Student: The binder covers a surface of an HTH hxlR-type domain-containing protein that includes arginine-rich helices, neighboring strands, a proline-rich loop and the N-terminal tail.

The target sequence is: MIPTITRGDAMIDVNTLPACPVETTLTLISDKWKILIVRDLLTGTKRFSELRRSIGHISQKVLTSNLRQMEADGLVHREVYPEVPPRVEYSLTDTGHSLKTVIDALWNWGEDYKAKLAA

The starting minibinder, 75 residues long, is: SMTIDELIDQIEDIAAYIIYLKEQLEQAEKELRKNPGSKELKRIKKMFKEEIKKSKKRKYDTKIQLKEKIKEEFQ

Here is the predicted structure of the unmutated complex.
Amino acid sequence: MIPTITRGDAMIDVNTLPACPVETTLTLISDKWKILIVRDLLTGTKRFSELRRSIGHISQKVLTSNLRQMEADGLVHREVYPEVPPRVEYSLTDTGHSLKTVIDALWNWGEDYKAKLAA
Amino acid sequence: SMTIDELIDQIEDIAAYIIYLKEQLEQAEKELRKNPGSKELKRIKKMFKEEIKKSKKRKYDTKIQLKEKIKEEFQ
């Protein structure tokens, strides 16, 4: 049986973040894939294939890269179950969950913008 | 037989496990530098190296299964 190490967090040094808070947020979620991953993980823990299917038009390589980066940034938690064979699941951290307000604001702004164009 | 989604999940599961094993190996190497004569740490290091090798082979085999499954479903 292979021992399991509990991972706490991989956090960015605050002194390396931009002074502008909007720029700080963009550092963490600046592409649509990260926003879509947060959106889909807000509903609960997911397997890799569930995320790939719910996001759609994303390659396995791109999804893997984004999940690893988001884990390193402290937004996503990867749980490794030490069964044989191992099983991995993805969820949001508390910090990741706190992005719901940002996603809701983006959603509301986008809906209003589209409604104005259709008028 | 396994579905395409199950094979995709297994490949990603093994990839994450390999990352975990590499972290454990690095930690064992760090501890061995502190105690270079430890037979136990040398055994643990070897154990992780062998498990990484096995896991890489299993990942490769699973990728082949996925390729074959895709061919079956699009024939």

How should I read the comparisons?

Tutor: Structures and outcomes alike are computed, not measured, and reflect how a structure prediction model rates each variant's interface. Each trial mutates the best binder so far, called the reference.

Student: What happens with Asp5Tyr, Asp13Phe and Tyr20His, all in helix 1?

Tutor: Predicted binding is reduced. Binder Asp5 loses the charge that pairs with target Arg52 and Arg53, and binder Asp13 the charge that pairs with target Arg47. That may matter, but the variant cannot be placed reliably, so its contacts are unknown.

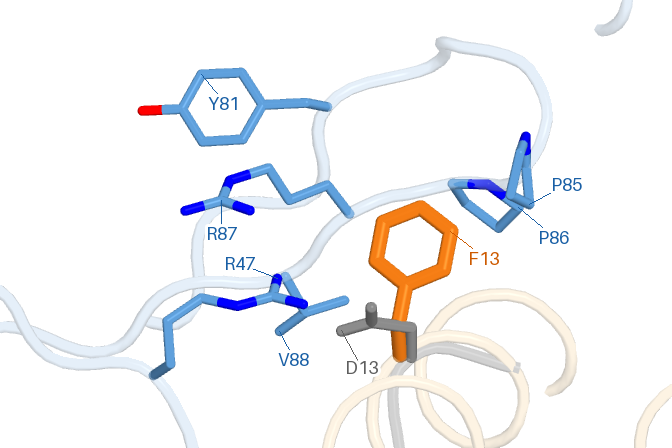
Asp13Phe is overlaid on the reference pose, with the old side chain gray, the new one orange and target residues, including Arg47 and Val88, blue. In every panel, a dashed line is a polar contact in that particular model; a bond that most other predictions lack is treated as absent in the text.

Student: And Asp5Gln alone?

Tutor: It far outperforms the start in silico and becomes the reference. Glutamine gives up the aspartate's salt bridges and only grazes target Arg53, but the binder shifts. Its Asp9 switches from target Arg47 to Arg53, while its Gln10 meets target Pro85 and its Glu12 meets target Arg52. The benefit plausibly comes from this new seating.

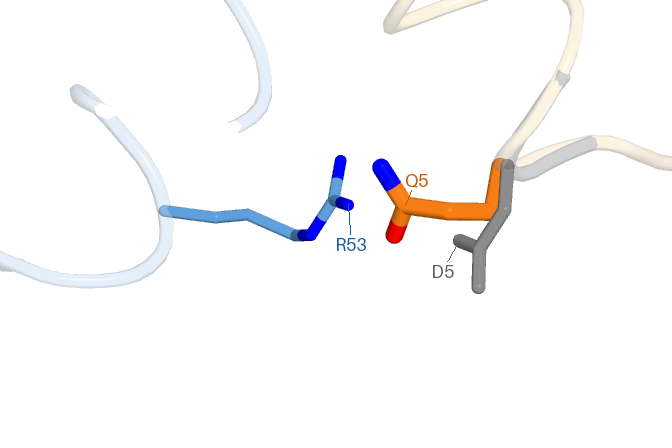
Asp5Gln appears beside target Arg53, with the old binder overlaid on the new pose.

Student: What about Ala15Thr with Glu23Ser, further along helix 1?

Tutor: The pair underperforms in silico. Threonine rests more fully against target Gln60, but serine loses the glutamate's salt bridges to target Arg68 and Arg78. A short, neutral side chain probably serves that basic patch poorly.

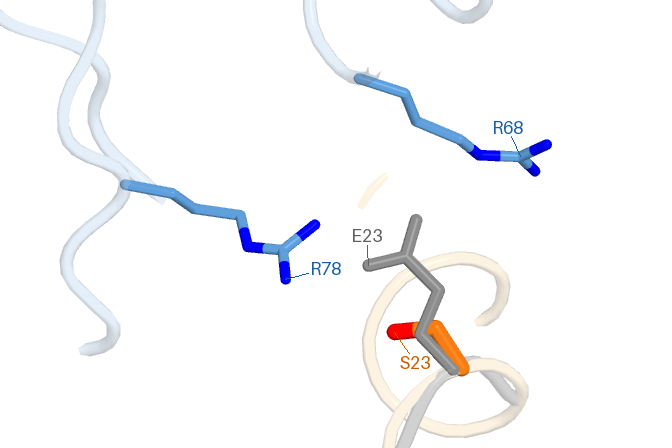
Glu23Ser is shown with target Arg68 and Arg78.

Student: How do Ile8Thr, Glu29Asn and Lys54Glu fare?

Tutor: Predicted binding is essentially unchanged, so the reference stays. These positions, spread across both helices, make no lasting contact with the target before or after mutation.

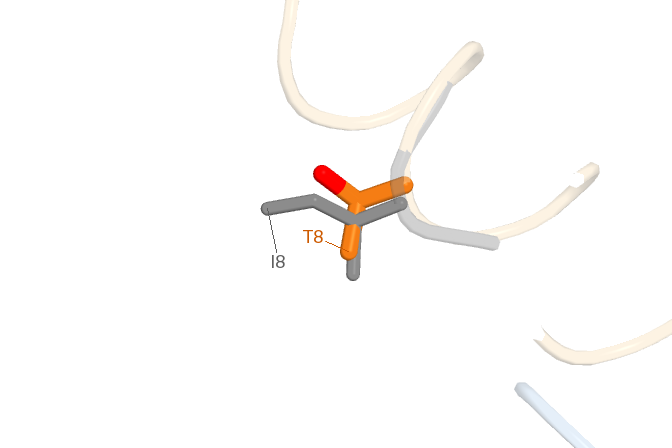
Ile8Thr is shown with no target residue close enough to draw.

Student: And Gln5Glu, Glu23Lys and Glu51Ala together?

Tutor: They are predicted to destabilize the complex greatly, and no dependable pose emerges. Lysine puts a positive charge where binder Glu23 pairs with target Arg68 and Arg78, suggesting repulsion. Restoring an acid at binder position 5, or trimming the side chain that meets target Ile2, could also contribute.

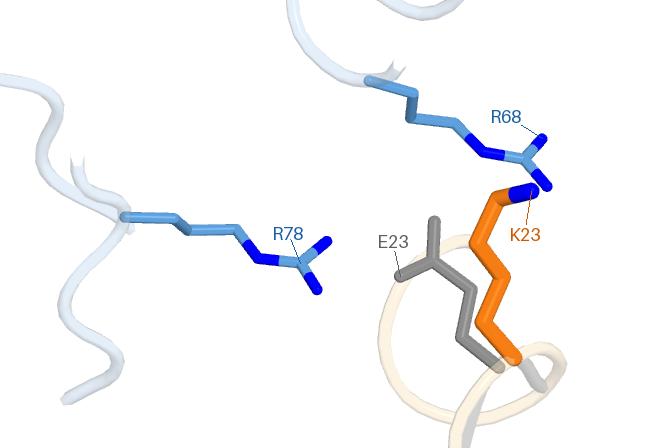
Glu23Lys is overlaid on the reference pose near target Arg68 and Arg78.

Student: What do the aromatic rings of Gln5Trp and Ile14Tyr do?

Tutor: They leave predicted binding about unchanged and are not kept. Tryptophan lies against target Arg53, and tyrosine reaches target Pro85 as well as Pro86. Meanwhile binder Asp13 loses its hydrogen bonds to target Ser49, perhaps offsetting the added packing.

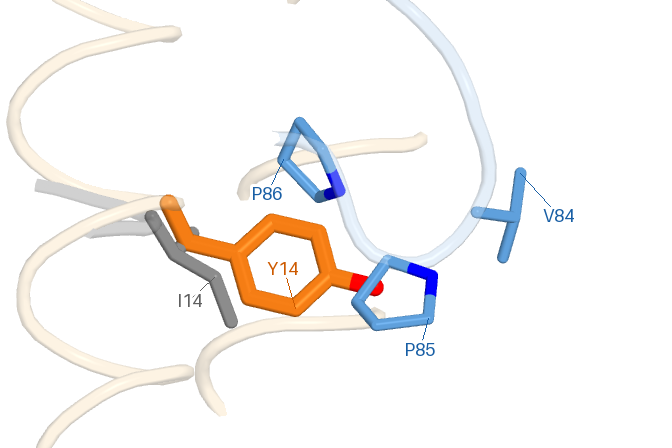
Ile14Tyr is shown with target Val84, Pro85 and Pro86.

Student: How about the trial with Tyr17Phe, Glu23Met and Glu51Ala?

Tutor: Predicted binding is reduced. Phenylalanine keeps most of the tyrosine's packing, and alanine still touches target Ile2. Methionine lies along target Arg68 but cannot form salt bridges with it or Arg78, again suggesting that charge matters at binder position 23.

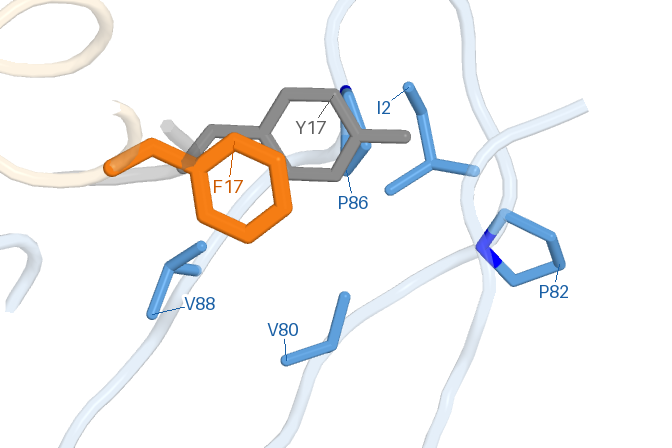
Tyr17Phe is shown among target Ile2, Val80, Pro82, Pro86 and Val88.

Student: What follows from Asp13Asn, Tyr20Met and Ala28Ile in helix 1?

Tutor: The variant underperforms badly in silico. Asparagine preserves the hydrogen bonds to target Ser49 but loses the salt bridge to target Arg47. Methionine still covers target Arg78 and Val80, without the tyrosine's hydrogen bond to target Thr4, and isoleucine finds no steady partner. The polar losses may add up.

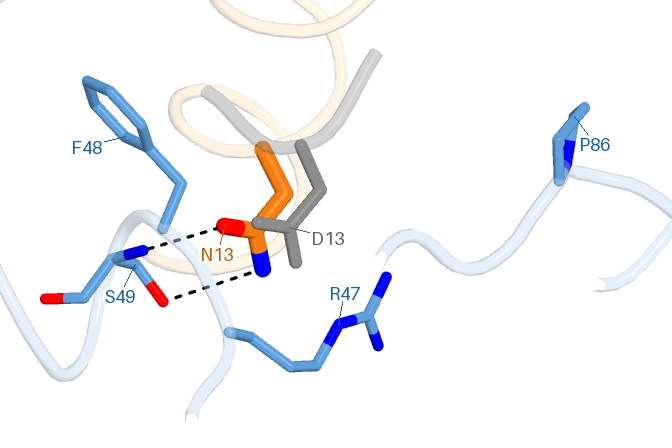
Asp13Asn is shown with target Arg47, Phe48, Ser49 and Pro86.

Student: And if Asp13Asn comes with Arg58Asn, in helix 2?

Tutor: Predicted binding is reduced, though less severely. The salt bridge to target Arg47 disappears again, and the shorter binder Asn58 no longer reaches target Val84. Both trials implicate the charge of binder Asp13, although neither isolates it.

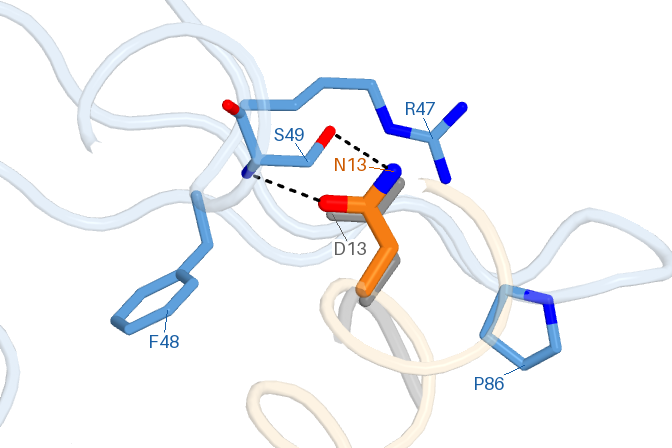
Asp13Asn appears near target Arg47 and Ser49.

Student: What about Gln10Met, Ala16Thr and Tyr20Ile?

Tutor: They are predicted to destabilize the complex. Methionine keeps the contact with target Pro85, while threonine holds target Phe48 but loses target Val88. Isoleucine trades target Val80 for Val88 and cannot hydrogen-bond to target Thr4. Threonine and isoleucine also branch close to the backbone, which may fit this stretch of helix poorly.

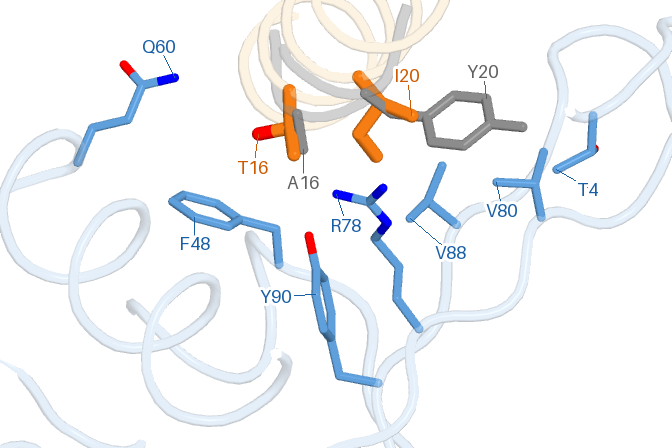
Tyr20Ile and Ala16Thr are shown with target residues including Thr4, Phe48, Arg78, Val80 and Val88.

Student: How does Asp9Gln do alongside Phe48Ile in the binder's helix 2?

Tutor: It underperforms the reference in silico. Glutamine stays against target Ser49 but gives up the salt bridge to target Arg53. Isoleucine only brushes target Ile2 and Ile5, where the larger ring makes firm contact. Either loss could be responsible.

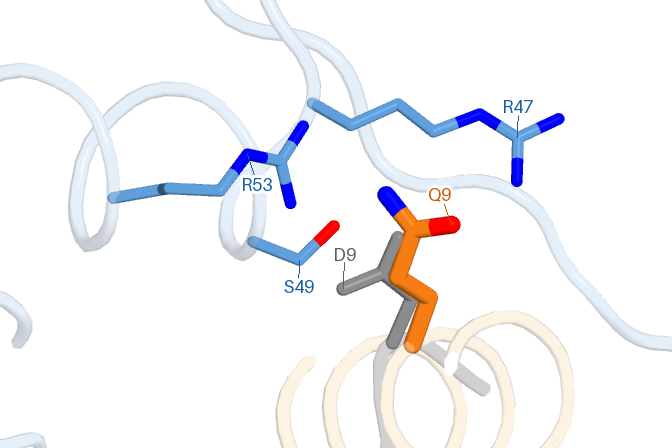
Asp9Gln is shown with target Arg47, Ser49 and Arg53.

Student: And Ile44Trp by itself, also in helix 2?

Tutor: Predicted binding is effectively unchanged, so isoleucine stays. Both side chains sit against target Pro3 and Ile5. The tail seems to accommodate a larger hydrophobic group without rewarding it, despite extra contacts nearby.

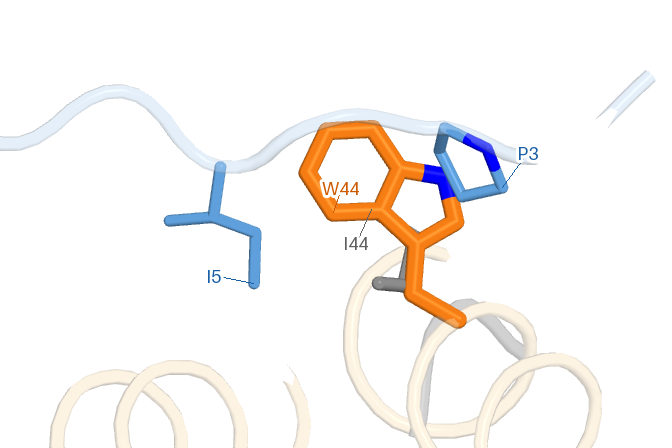
Ile44Trp is shown with target Pro3 and Ile5.

Student: What happens with Ile14Leu, Gln27Leu and Phe48Ile?

Tutor: Predicted binding is again about unchanged, and none is kept. Binder Leu27 adds target Arg7 to its contact with target Ile5, while binder Leu14 leaves target Pro86 and binder Ile48 scarcely reaches the tail. Since Phe48Ile is tolerated here, Asp9Gln looks the likelier cause in their earlier pairing.

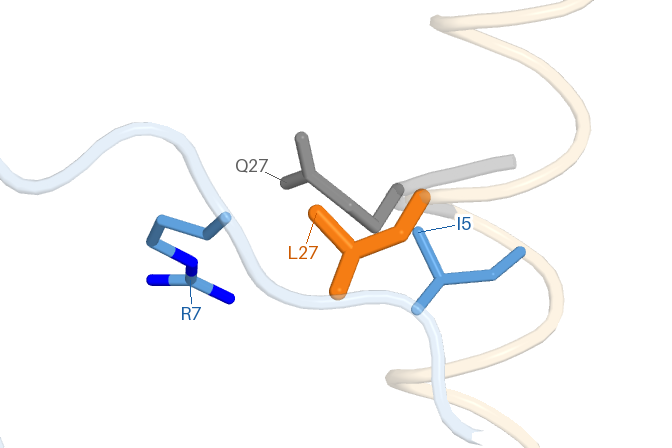
Gln27Leu is shown with target Ile5 and Arg7.

Student: What does Asp13His do alone?

Tutor: Predicted binding is sharply reduced, and the binder has no trustworthy placement. Histidine is bulkier and lacks the negative charge, so it probably cannot reproduce the aspartate's links to target Arg47 and Ser49. Here the effect belongs to a single position.

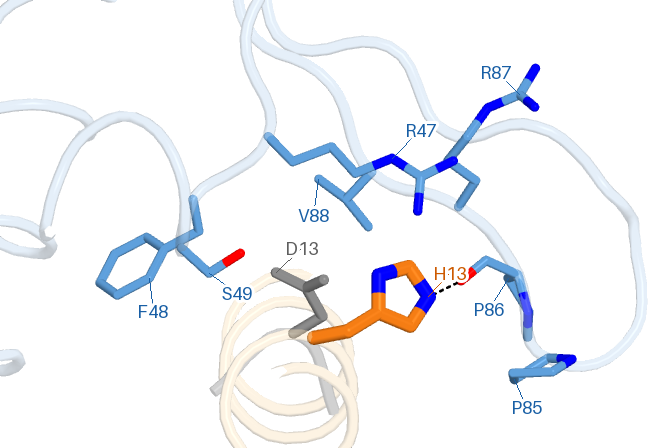
Asp13His is overlaid on the reference pose near target Arg47, Phe48 and Ser49.

Student: And Gln10Tyr with Glu12Gly?

Tutor: That combination is predicted to destabilize the complex. Tyrosine keeps the contact with target Pro85, but glycine loses the glutamate's packing and salt bridge with target Arg52. Glycine's flexibility may also weaken helix 1.

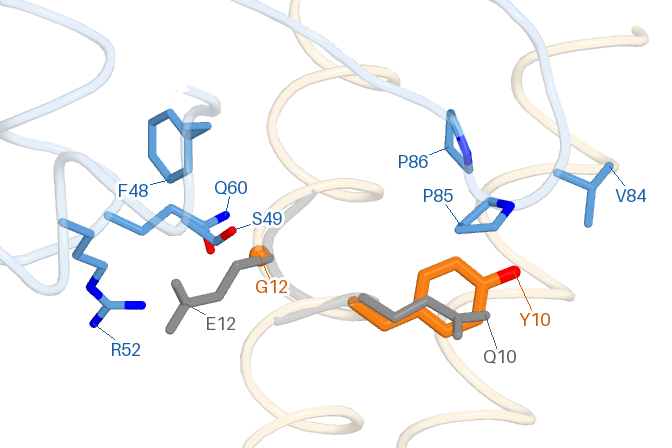
Glu12Gly and Gln10Tyr are shown with target residues including Phe48, Arg52, Gln60 and Pro85.

Student: What about Glu12Phe with Ile19Asp?

Tutor: Predicted binding is improved, and both join Asp5Gln in the reference. Phenylalanine forfeits the salt bridge but spreads across target Phe48, Ser49, Arg52 and Gln60. Aspartate keeps the isoleucine's contact with target Thr64 and adds hydrogen bonds to it and to target Gln60. Broader packing, a better polar match, or both could explain the gain.

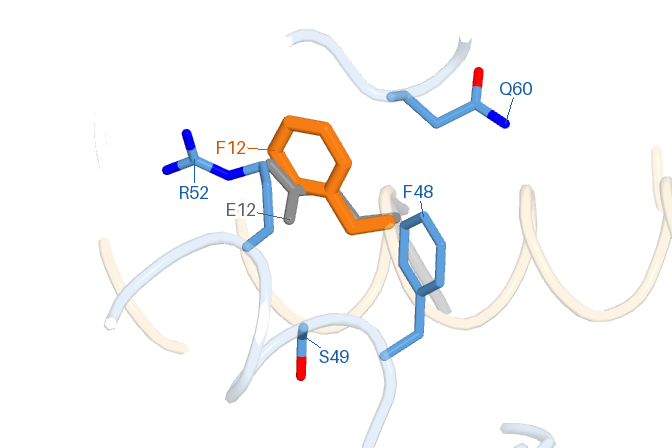
Glu12Phe is shown with target Phe48, Ser49, Arg52 and Gln60.

Student: How do Asp9Gln and Gln27Lys compare with that reference?

Tutor: They underperform by a wide margin in silico. Lysine gains a salt bridge to the target's own Asp9 and a hydrogen bond to the backbone of target Ile5. However, binder position 9 loses its salt bridge to target Arg53, and binder Asp13 lets go of target Ser49. Those losses appear to outweigh the gains at the tail.

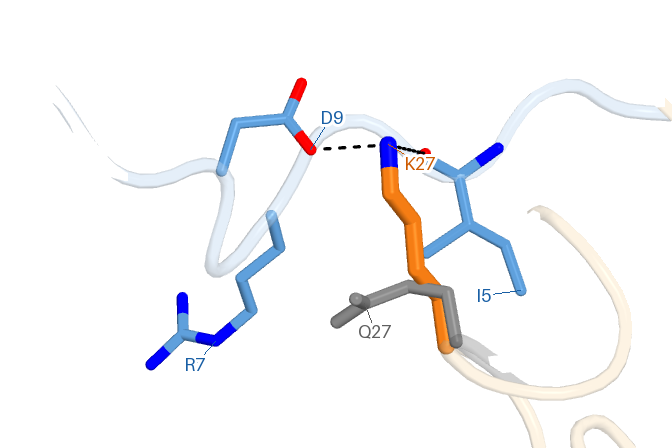
Gln27Lys is shown with target Ile5, Arg7 and Asp9.

Student: And Asp9Glu, Asp13Met and Asp19Gly?

Tutor: They are predicted to destabilize the complex severely, leaving the pose uncertain. The replaced aspartates engage target Arg53, Arg47, Ser49, Gln60 and Thr64. Losing binder Asp13 is a likely cause, given the earlier trials, though the longer acid and the glycine may contribute.

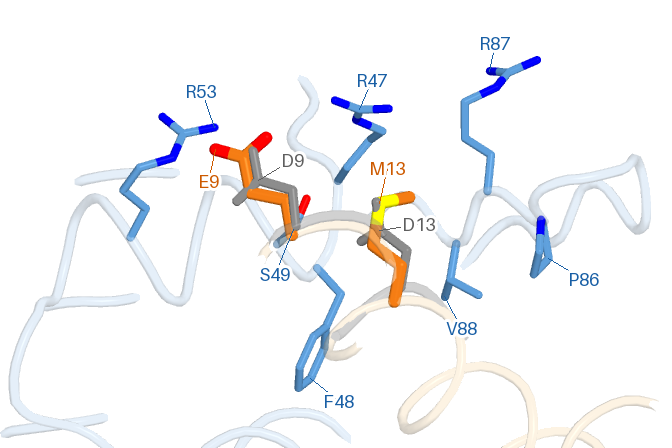
Asp13Met and Asp9Glu are overlaid on the reference pose near target Arg47, Ser49 and Arg53.

Student: What do Phe12Ser, Phe48Ile and Arg58Met give?

Tutor: They are predicted to stabilize the complex, and all are carried forward. Binder Ser12 replaces the ring's packing with side-chain and backbone hydrogen bonds to target Gln60, which binder Asp19 releases. Methionine extends the arginine's contact with target Val84 to Pro85 and Pro86, plausibly suiting that nonpolar loop. Binder Ile48 only skims the tail. No single mutation can take the credit.

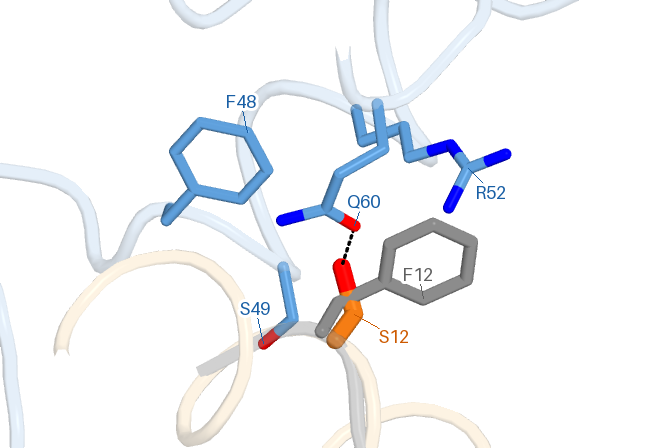
Phe12Ser is shown with target Phe48, Ser49, Arg52 and Gln60.

Student: Which design ranks best overall?

Tutor: That one, which far outperforms the start in silico and carries Asp5Gln, Glu12Ser, Ile19Asp, Phe48Ile and Arg58Met.

Its sequence is: SMTIQELIDQISDIAAYIDYLKEQLEQAEKELRKNPGSKELKRIKKMIKEEIKKSKKMKYDTKIQLKEKIKEEFQ

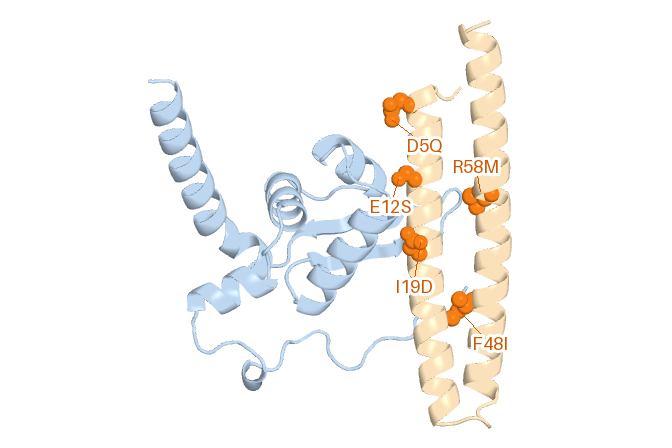
The whole complex shows the target in pale blue, the binder in pale orange and side chains that differ from the start as orange spheres.

Student: So what does this target want from a binder?

Tutor: The predictions favor precisely placed acids along helix 1. The clearest case is binder Asp13 at target Arg47 and Ser49. Combined mutations also support binder Asp9 at target Arg53, and binder Glu23 near target Arg68 and Arg78. At binder position 5, however, neutral glutamine is favored over aspartate.

Around those acids, the best predicted interface lays binder Tyr17 and Tyr20 over the target's strands and loops, with binder Ser12 and Asp19 hydrogen-bonding to target Gln60 and Thr64, respectively. Helix 2 supplies nonpolar packing, with binder Ile44 and Met47 on the tail and binder Met58 on the proline-rich loop.

The predictions argue against removing the acids at binder positions 9, 13 and 23 and, more tentatively, against replacing its Tyr20 or putting glycine in helix 1. Extra bulk at binder positions 14 and 44 brings no clear predicted benefit.